# Shaping a minibinder to the strand face of uL18

A binder for this site had to cover exposed tyrosine rings while satisfying the threonines, amides and lysines around them. Burying nonpolar surface is generally favorable, but burying a polar group without a partner is costly. The site lay across strands and adjoining loops of large ribosomal subunit protein uL18 from Candidatus Gottesmanbacteria, and the binder was a 65-residue miniprotein that approached it with two helices and nearby loops.

Target sequence: MFGKLTKRQLQSKRKKRVRARISGTKDRPRLSISKTNYALYAQLIDDTKHAVFCGFTVKGKNITAAKKLGDVIIKETLKRKIKSVVFDRSANRYHGVVKQIADTIRAGGIKL

Starting binder: GPPEYEREPGEPSPEEELRIMLRMVRNGEYEMAREIAAINREEMPDREVGEEIYRRVMAAIAAAQ

Folding the sequences together gives this model.
């Protein structure tokens, strides 16, 4: 039987399936959130053009950094007249830092 | 006070961090890659590793432009 998938292949398949349910456009872009060891970053993505048209980085991974990331996202989305985004938490659980980013953006008037 | 970094179990290795930034460079996201590399340079406890990651990211940006 050829169907046995490696751990990496299974993880890749899961990420692909999640992305298929979440898709952004020019007017309602996908907001992708990621964490590294020392920073949080986010991207605004137009999936119809396979284009990242805006990126954001803040130092730190705590609640303060999450609020700061949310603030810069609000500022840029308002500047671009974007009223809503598709929130893509990727493989992150929706709590703590990721939830705080979403809460901050929501409080800034951007529909998630 | 300033955010305190501690490498958690299961966090990306320095090599994995470098791959993330090099992917950003391949996608044309130079400013973001530069910013994250600078943060790594500043925050990473192993100074030599942080400097090497920064140097490699900056070299990749230069080669792509």
């Amino acid at each position: 039987m050829f169907g046995k998938l490696t751990k990496r292949q299974l993880q890749s398949k899961r990420k692909k399936r999640v992305r298929a349910r979440i898709s952004g456009t020019k007017d309602r872009p996908r907001l992708s959130i990621s964490k590294t060891n020392y920073a949080l970053y986010a991207q605004l993505i137009d999936d119809t053009k396979h284009a990242v048209f805006c990126g954001f980085t803040v130092k730190g991974k705590n609640i303060t950094a999450a609020k700061k990331l949310g603030d810069v996202i609000i500022k840029e989305t308002l500047k671009r007249k974007i009223k809503s985004v598709v929130f893509d938490r990727s493989a992150n659980r929706y709590h703590g830092v990721v939830k705080q980013i979403a809460d901050t953006i929501r409080a800034g008037g951007i529909k998630l | 006070g300033p955010p305190e970094y501690e490498r958690e179990p299961g966090e990306p290795s320095p090599e994995e961090e470098l791959r993330i930034m090099l992917r950003m460079v391949r996608n044309g996201e130079y400013e973001m890659a530069r910013e994250i590399a600078a943060i790594n340079r500043e925050e990473m406890p192993d100074r030599e590793v942080g400097e090497e990651i920064y140097r490699r990211v900056m070299a990749a940006i230069a080669a792509a432009q």

Every structure and binding outcome described here came from computation, not experimental measurement. All replacements were in the binder, and each trial was built on and compared with the running best, initially the starting design.

## Trial 1: E17P

E17, in helix 1, lay against target T36 and N37 and hydrogen-bonded to both the backbone and side chain of N37. With proline there, predicted affinity fell. No reliable bound arrangement emerged, probably because proline cannot make those side-chain bonds and can distort a helix.

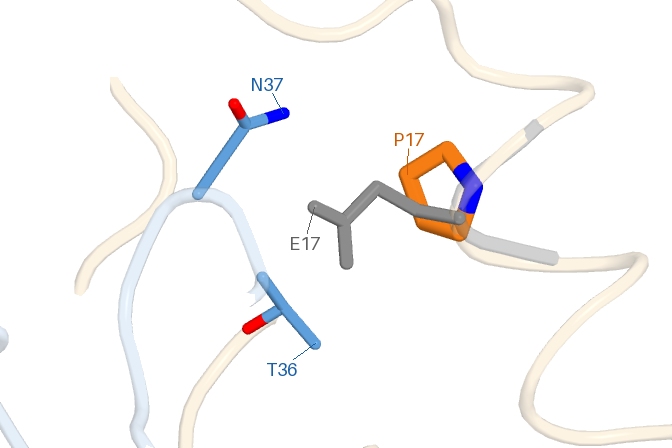
E17P overlaid on the earlier pose beside target T36 and N37, with the old side chain gray, the new one orange and target residues blue. Only one of the repeated predictions is pictured each time, with dashes for its possible hydrogen bonds; the text follows the consensus of the predictions, so the two can differ.

## Trial 2: M32T and I39V

In helix 2, M32 rested on target Y41, Q43, G55 and F56, while I39 met target Y38, A39 and K59. The double replacement was a poorer predicted binder. Its placement was uncertain. Shorter side chains may have left gaps against the strands, but neither change was tested alone.

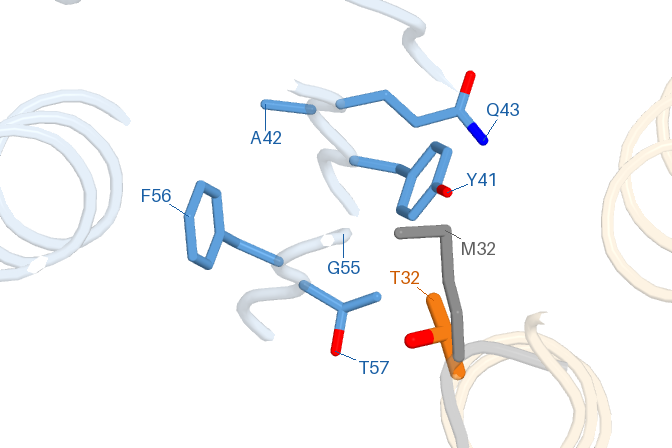
M32T among target Y41, Q43, G55 and F56.

## Trial 3: E17R

Arginine replaced the glutamate that bonded to target N37. Predicted affinity was lower, and the complex could not be modelled dependably. A long, positive hydrogen-bond donor was probably a poor substitute for an acceptor at this loop.

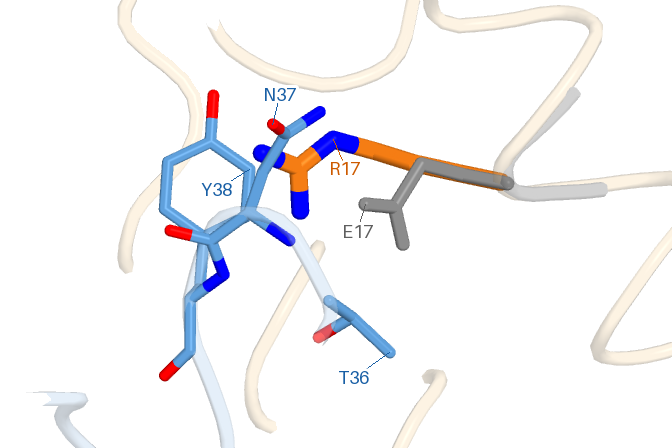
E17R overlaid on the earlier pose near target T36, N37 and Y38.

## Trial 4: I36K

I36, in helix 2, nestled against target Y41 and T57. Lysine was expected to hurt binding. No clear docking geometry resulted, but burying a charge beside the tyrosine ring would plausibly cost more than burying isoleucine.

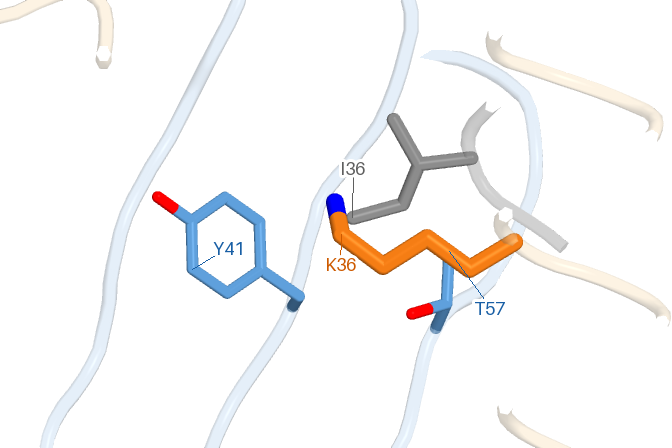
I36K beside target Y41 and T57.

## Trial 5: E17S

Serine took over from E17 at its contact with target T36 and N37. Predicted affinity dropped, leaving the binding mode unresolved. Although polar, serine probably lacked the reach and charge to reproduce the carboxylate's bonds.

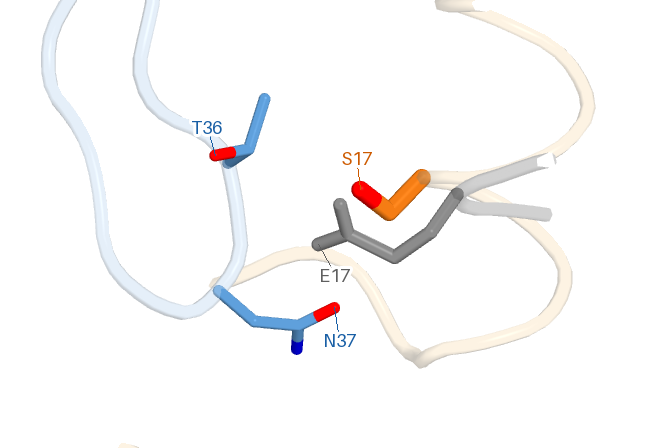
E17S next to target T36 and N37.

## Trial 6: R23W

R23, in helix 1, only grazed target Y41. Tryptophan made a poorer predicted binder, with no trustworthy placement. So faint an original contact did not explain the loss.

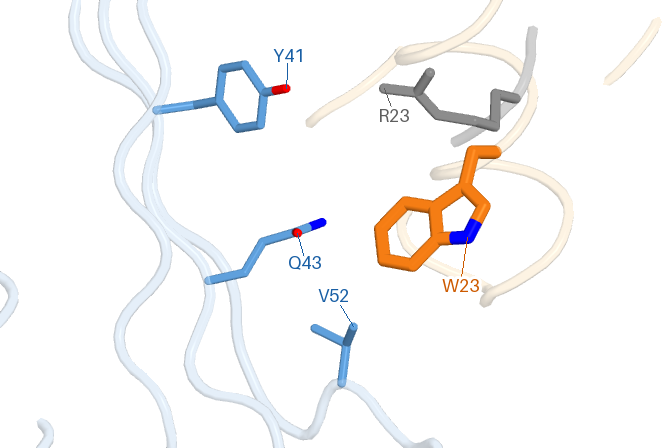
R23W near target Y41, Q43 and V52.

## Trial 7: E35W and E42D

In helix 2, E35 hydrogen-bonded to target T57, and E42 formed a salt bridge with target K59. Replacing both lowered predicted affinity and left the geometry in doubt. Tryptophan may have crowded T57, or aspartate may have fallen short of K59; their effects could not be separated.

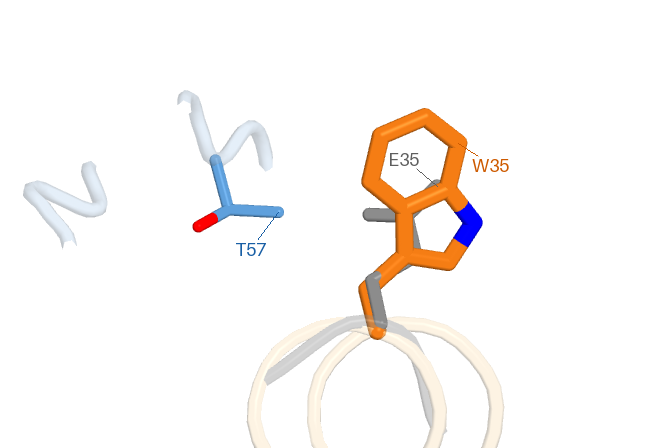
E35W beside target T57.

## Trial 8: N40H

N40, in helix 2, leaned on target Y38. With histidine, predicted affinity rose, and this variant became the running best. H40 kept the Y38 contact and also reached target T36, suggesting that its larger, polar ring fitted the space between them more fully.

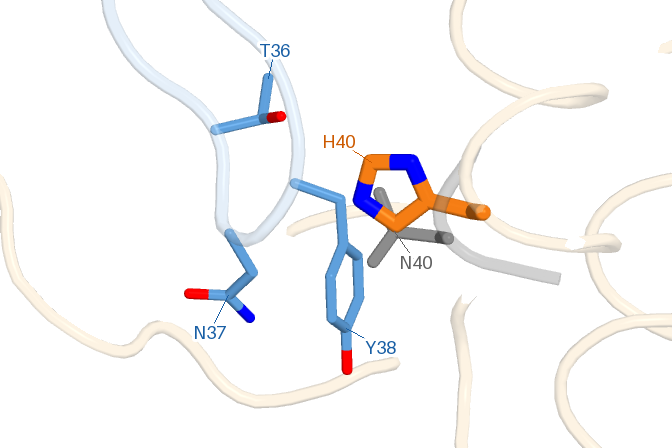
N40H with target T36, N37 and Y38.

## Trial 9: E35I

E35 both touched target T57 and hydrogen-bonded to it. Isoleucine was expected to hurt, so glutamate stayed. I35 still touched T57 but could not bond to its hydroxyl, and binder E17 lost contact with target T36. Nonpolar contact alone apparently did not compensate.

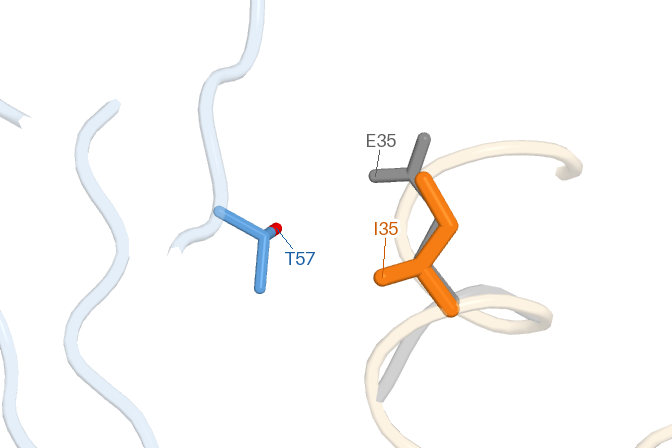
E35I against target T57.

## Trial 10: E11F

In the running best, loop residue E11 formed a salt bridge with target K61. Phenylalanine sent predicted affinity sharply down, and no credible complex was obtained. Trading a complementary charge for a bulky hydrophobic ring was a likely cause.

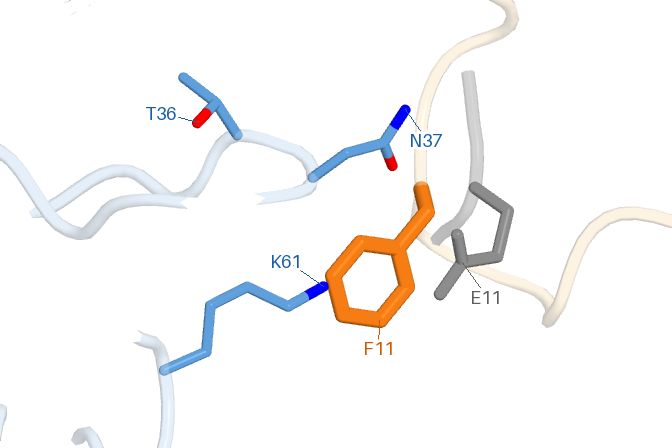
E11F overlaid on the earlier pose near target T36, N37 and K61.

## Trial 11: P12N

Loop residue P12 sat against target N37 and made a backbone hydrogen bond to it. The asparagine variant was a better predicted binder and became the running best, retaining H40.

N12 preserved the backbone bond but gave up the packing. Binder E17 also lost its bond to the N37 side chain, and binder H40 no longer touched target T36. These losses did not explain the gain, though removing proline may have let the loop relax.

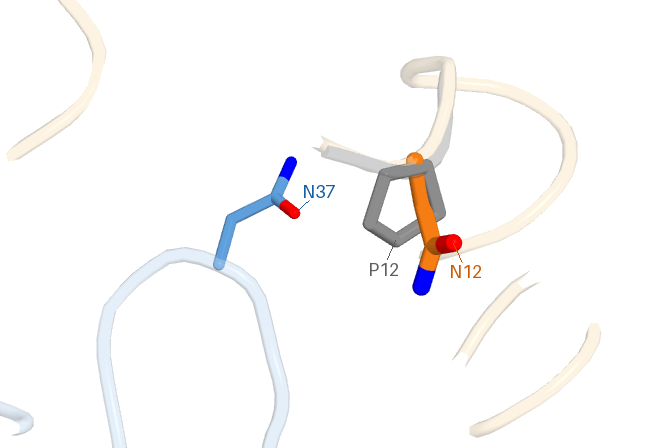
P12N beside target N37.

## Trial 12: E17D and E29Q

E17 now touched target T36 and N37 and bonded to the N37 backbone. E29, in the loop between the helices, hydrogen-bonded to target Q43 and touched target V52. With both replaced, predicted affinity was much higher, and the pair joined H40 and N12 in the running best.

D17 kept the glutamate's contacts and restored the bond to the N37 side chain, while Q29 kept its predecessor's contacts without the charge. Binder I20 gained contact with target T36, and binder H40 hydrogen-bonded to it. The shorter acid may have let the target loop sit closer, but neither replacement could be credited alone.

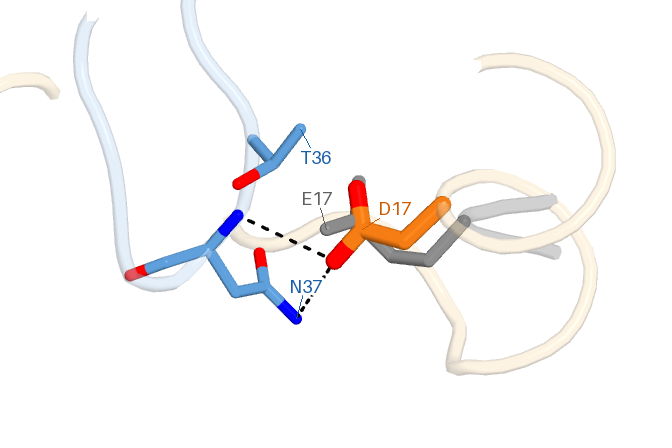
E17D against target T36 and N37.

## Trial 13: D17Y

D17 touched target T36 and held target N37 by backbone and side chain. Tyrosine made a far poorer predicted binder, whose position remained unsettled. Like proline, arginine and serine, it lacked a carboxylate, the likeliest common explanation, and its bulk may have added crowding.

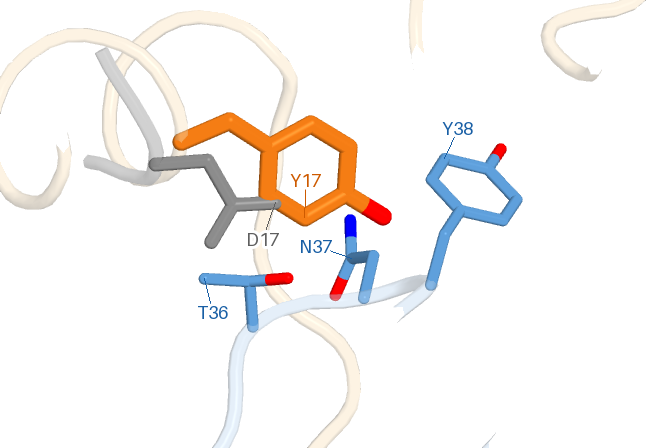
D17Y overlaid on the earlier pose near target T36, N37 and Y38.

## Trial 14: M24L and H40K

M24, in helix 1, lay on target Y41, while H40 bonded to target T36 and rested on target Y38. Predicted affinity fell steeply with the two replacements, and no convincing arrangement emerged. Lysine may have failed to mimic the ring, or branched leucine may have fitted Y41 poorly; either or both could have been responsible.

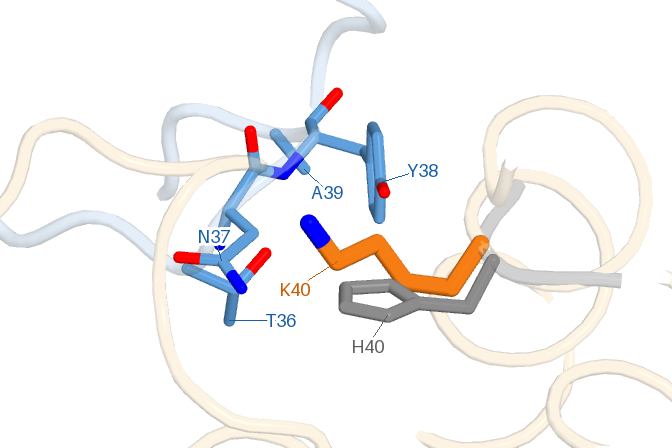
H40K overlaid on the earlier pose near target T36, N37, Y38 and A39.

## Trial 15: E4L

E4, in the N-terminal loop, had no persistent contact with the target. Leucine left predicted affinity essentially unchanged and was not kept. L4 also made no lasting contact, so its hydrophobic surface probably had nothing to engage.

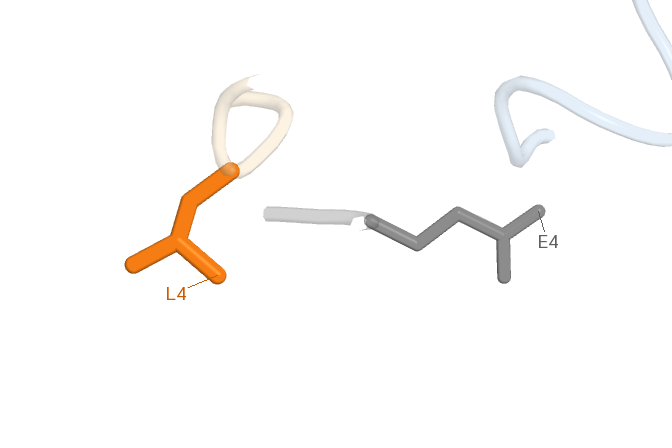
E4L with the old binder overlaid on the new pose and no target residue close enough to draw.

## Trial 16: E4K

Lysine reversed the charge of the same unengaged glutamate. Predicted affinity stayed about level, and the running best stood. K4 found no stable partner either, suggesting that this position lay outside the interface.

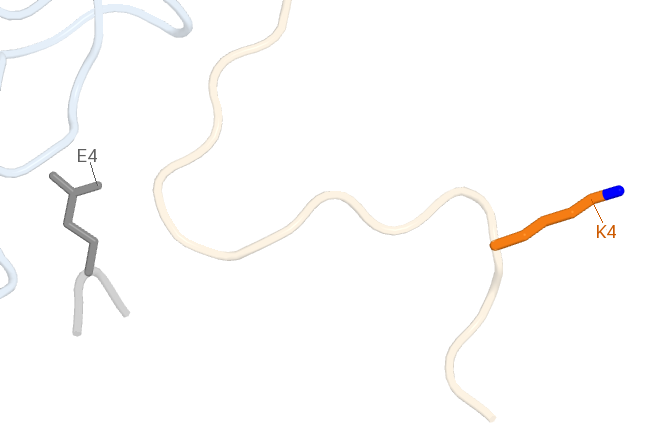
E4K with the old binder overlaid on the new pose, again with no target residue in range.

## The resulting design

The overall best was the design from trial 12, carrying P12N, E17D, E29Q and N40H. It was a far better predicted binder than the start, and its interface was modelled with confidence.

Final binder: GPPEYEREPGENSPEEDLRIMLRMVRNGQYEMAREIAAIHREEMPDREVGEEIYRRVMAAIAAAQ

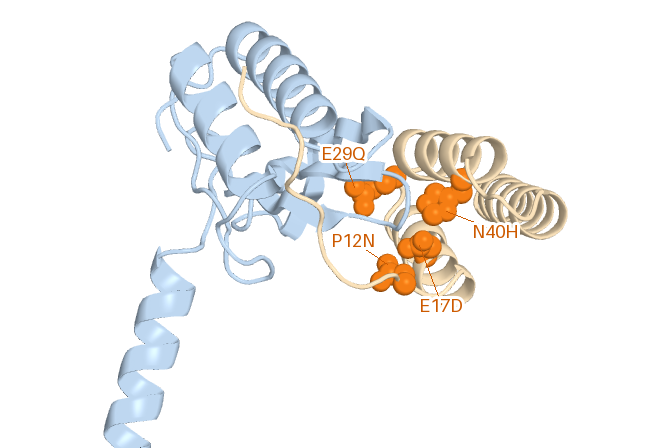
The final complex, with the target pale blue, the binder pale orange and side chains that differ from the start as orange spheres.

## What the predictions favored

At the target's T36–Y38 loop, the predictions favored polar groups with suitable reach: a carboxylate at binder position 17 for N37, and histidine at 40 for T36 and Y38. Position 12 bonded to N37 through its backbone, with asparagine preferred to proline.

Across the strands, the favored design used nonpolar side chains. Binder I20, M24, M32 and I36 surrounded target Y41, while binder I39 and M44 met target Y38. Only I36 among these was tested alone, so individual requirements were less certain.

Around this core, binder Q29 bonded to target Q43, and binder E42 and E43 paired with target K59. Glutamate was also preferred to the hydrophobic alternatives tried at binder positions 11 and 35, although the final model showed neither the K61 salt bridge nor the T57 hydrogen bond.

The predictions argued against losing the acid at binder position 17, putting lysine at 36 or tryptophan at 23, and making the paired changes M32T with I39V, E35W with E42D, or M24L with H40K. Changing position 4, away from the target, offered no predicted benefit.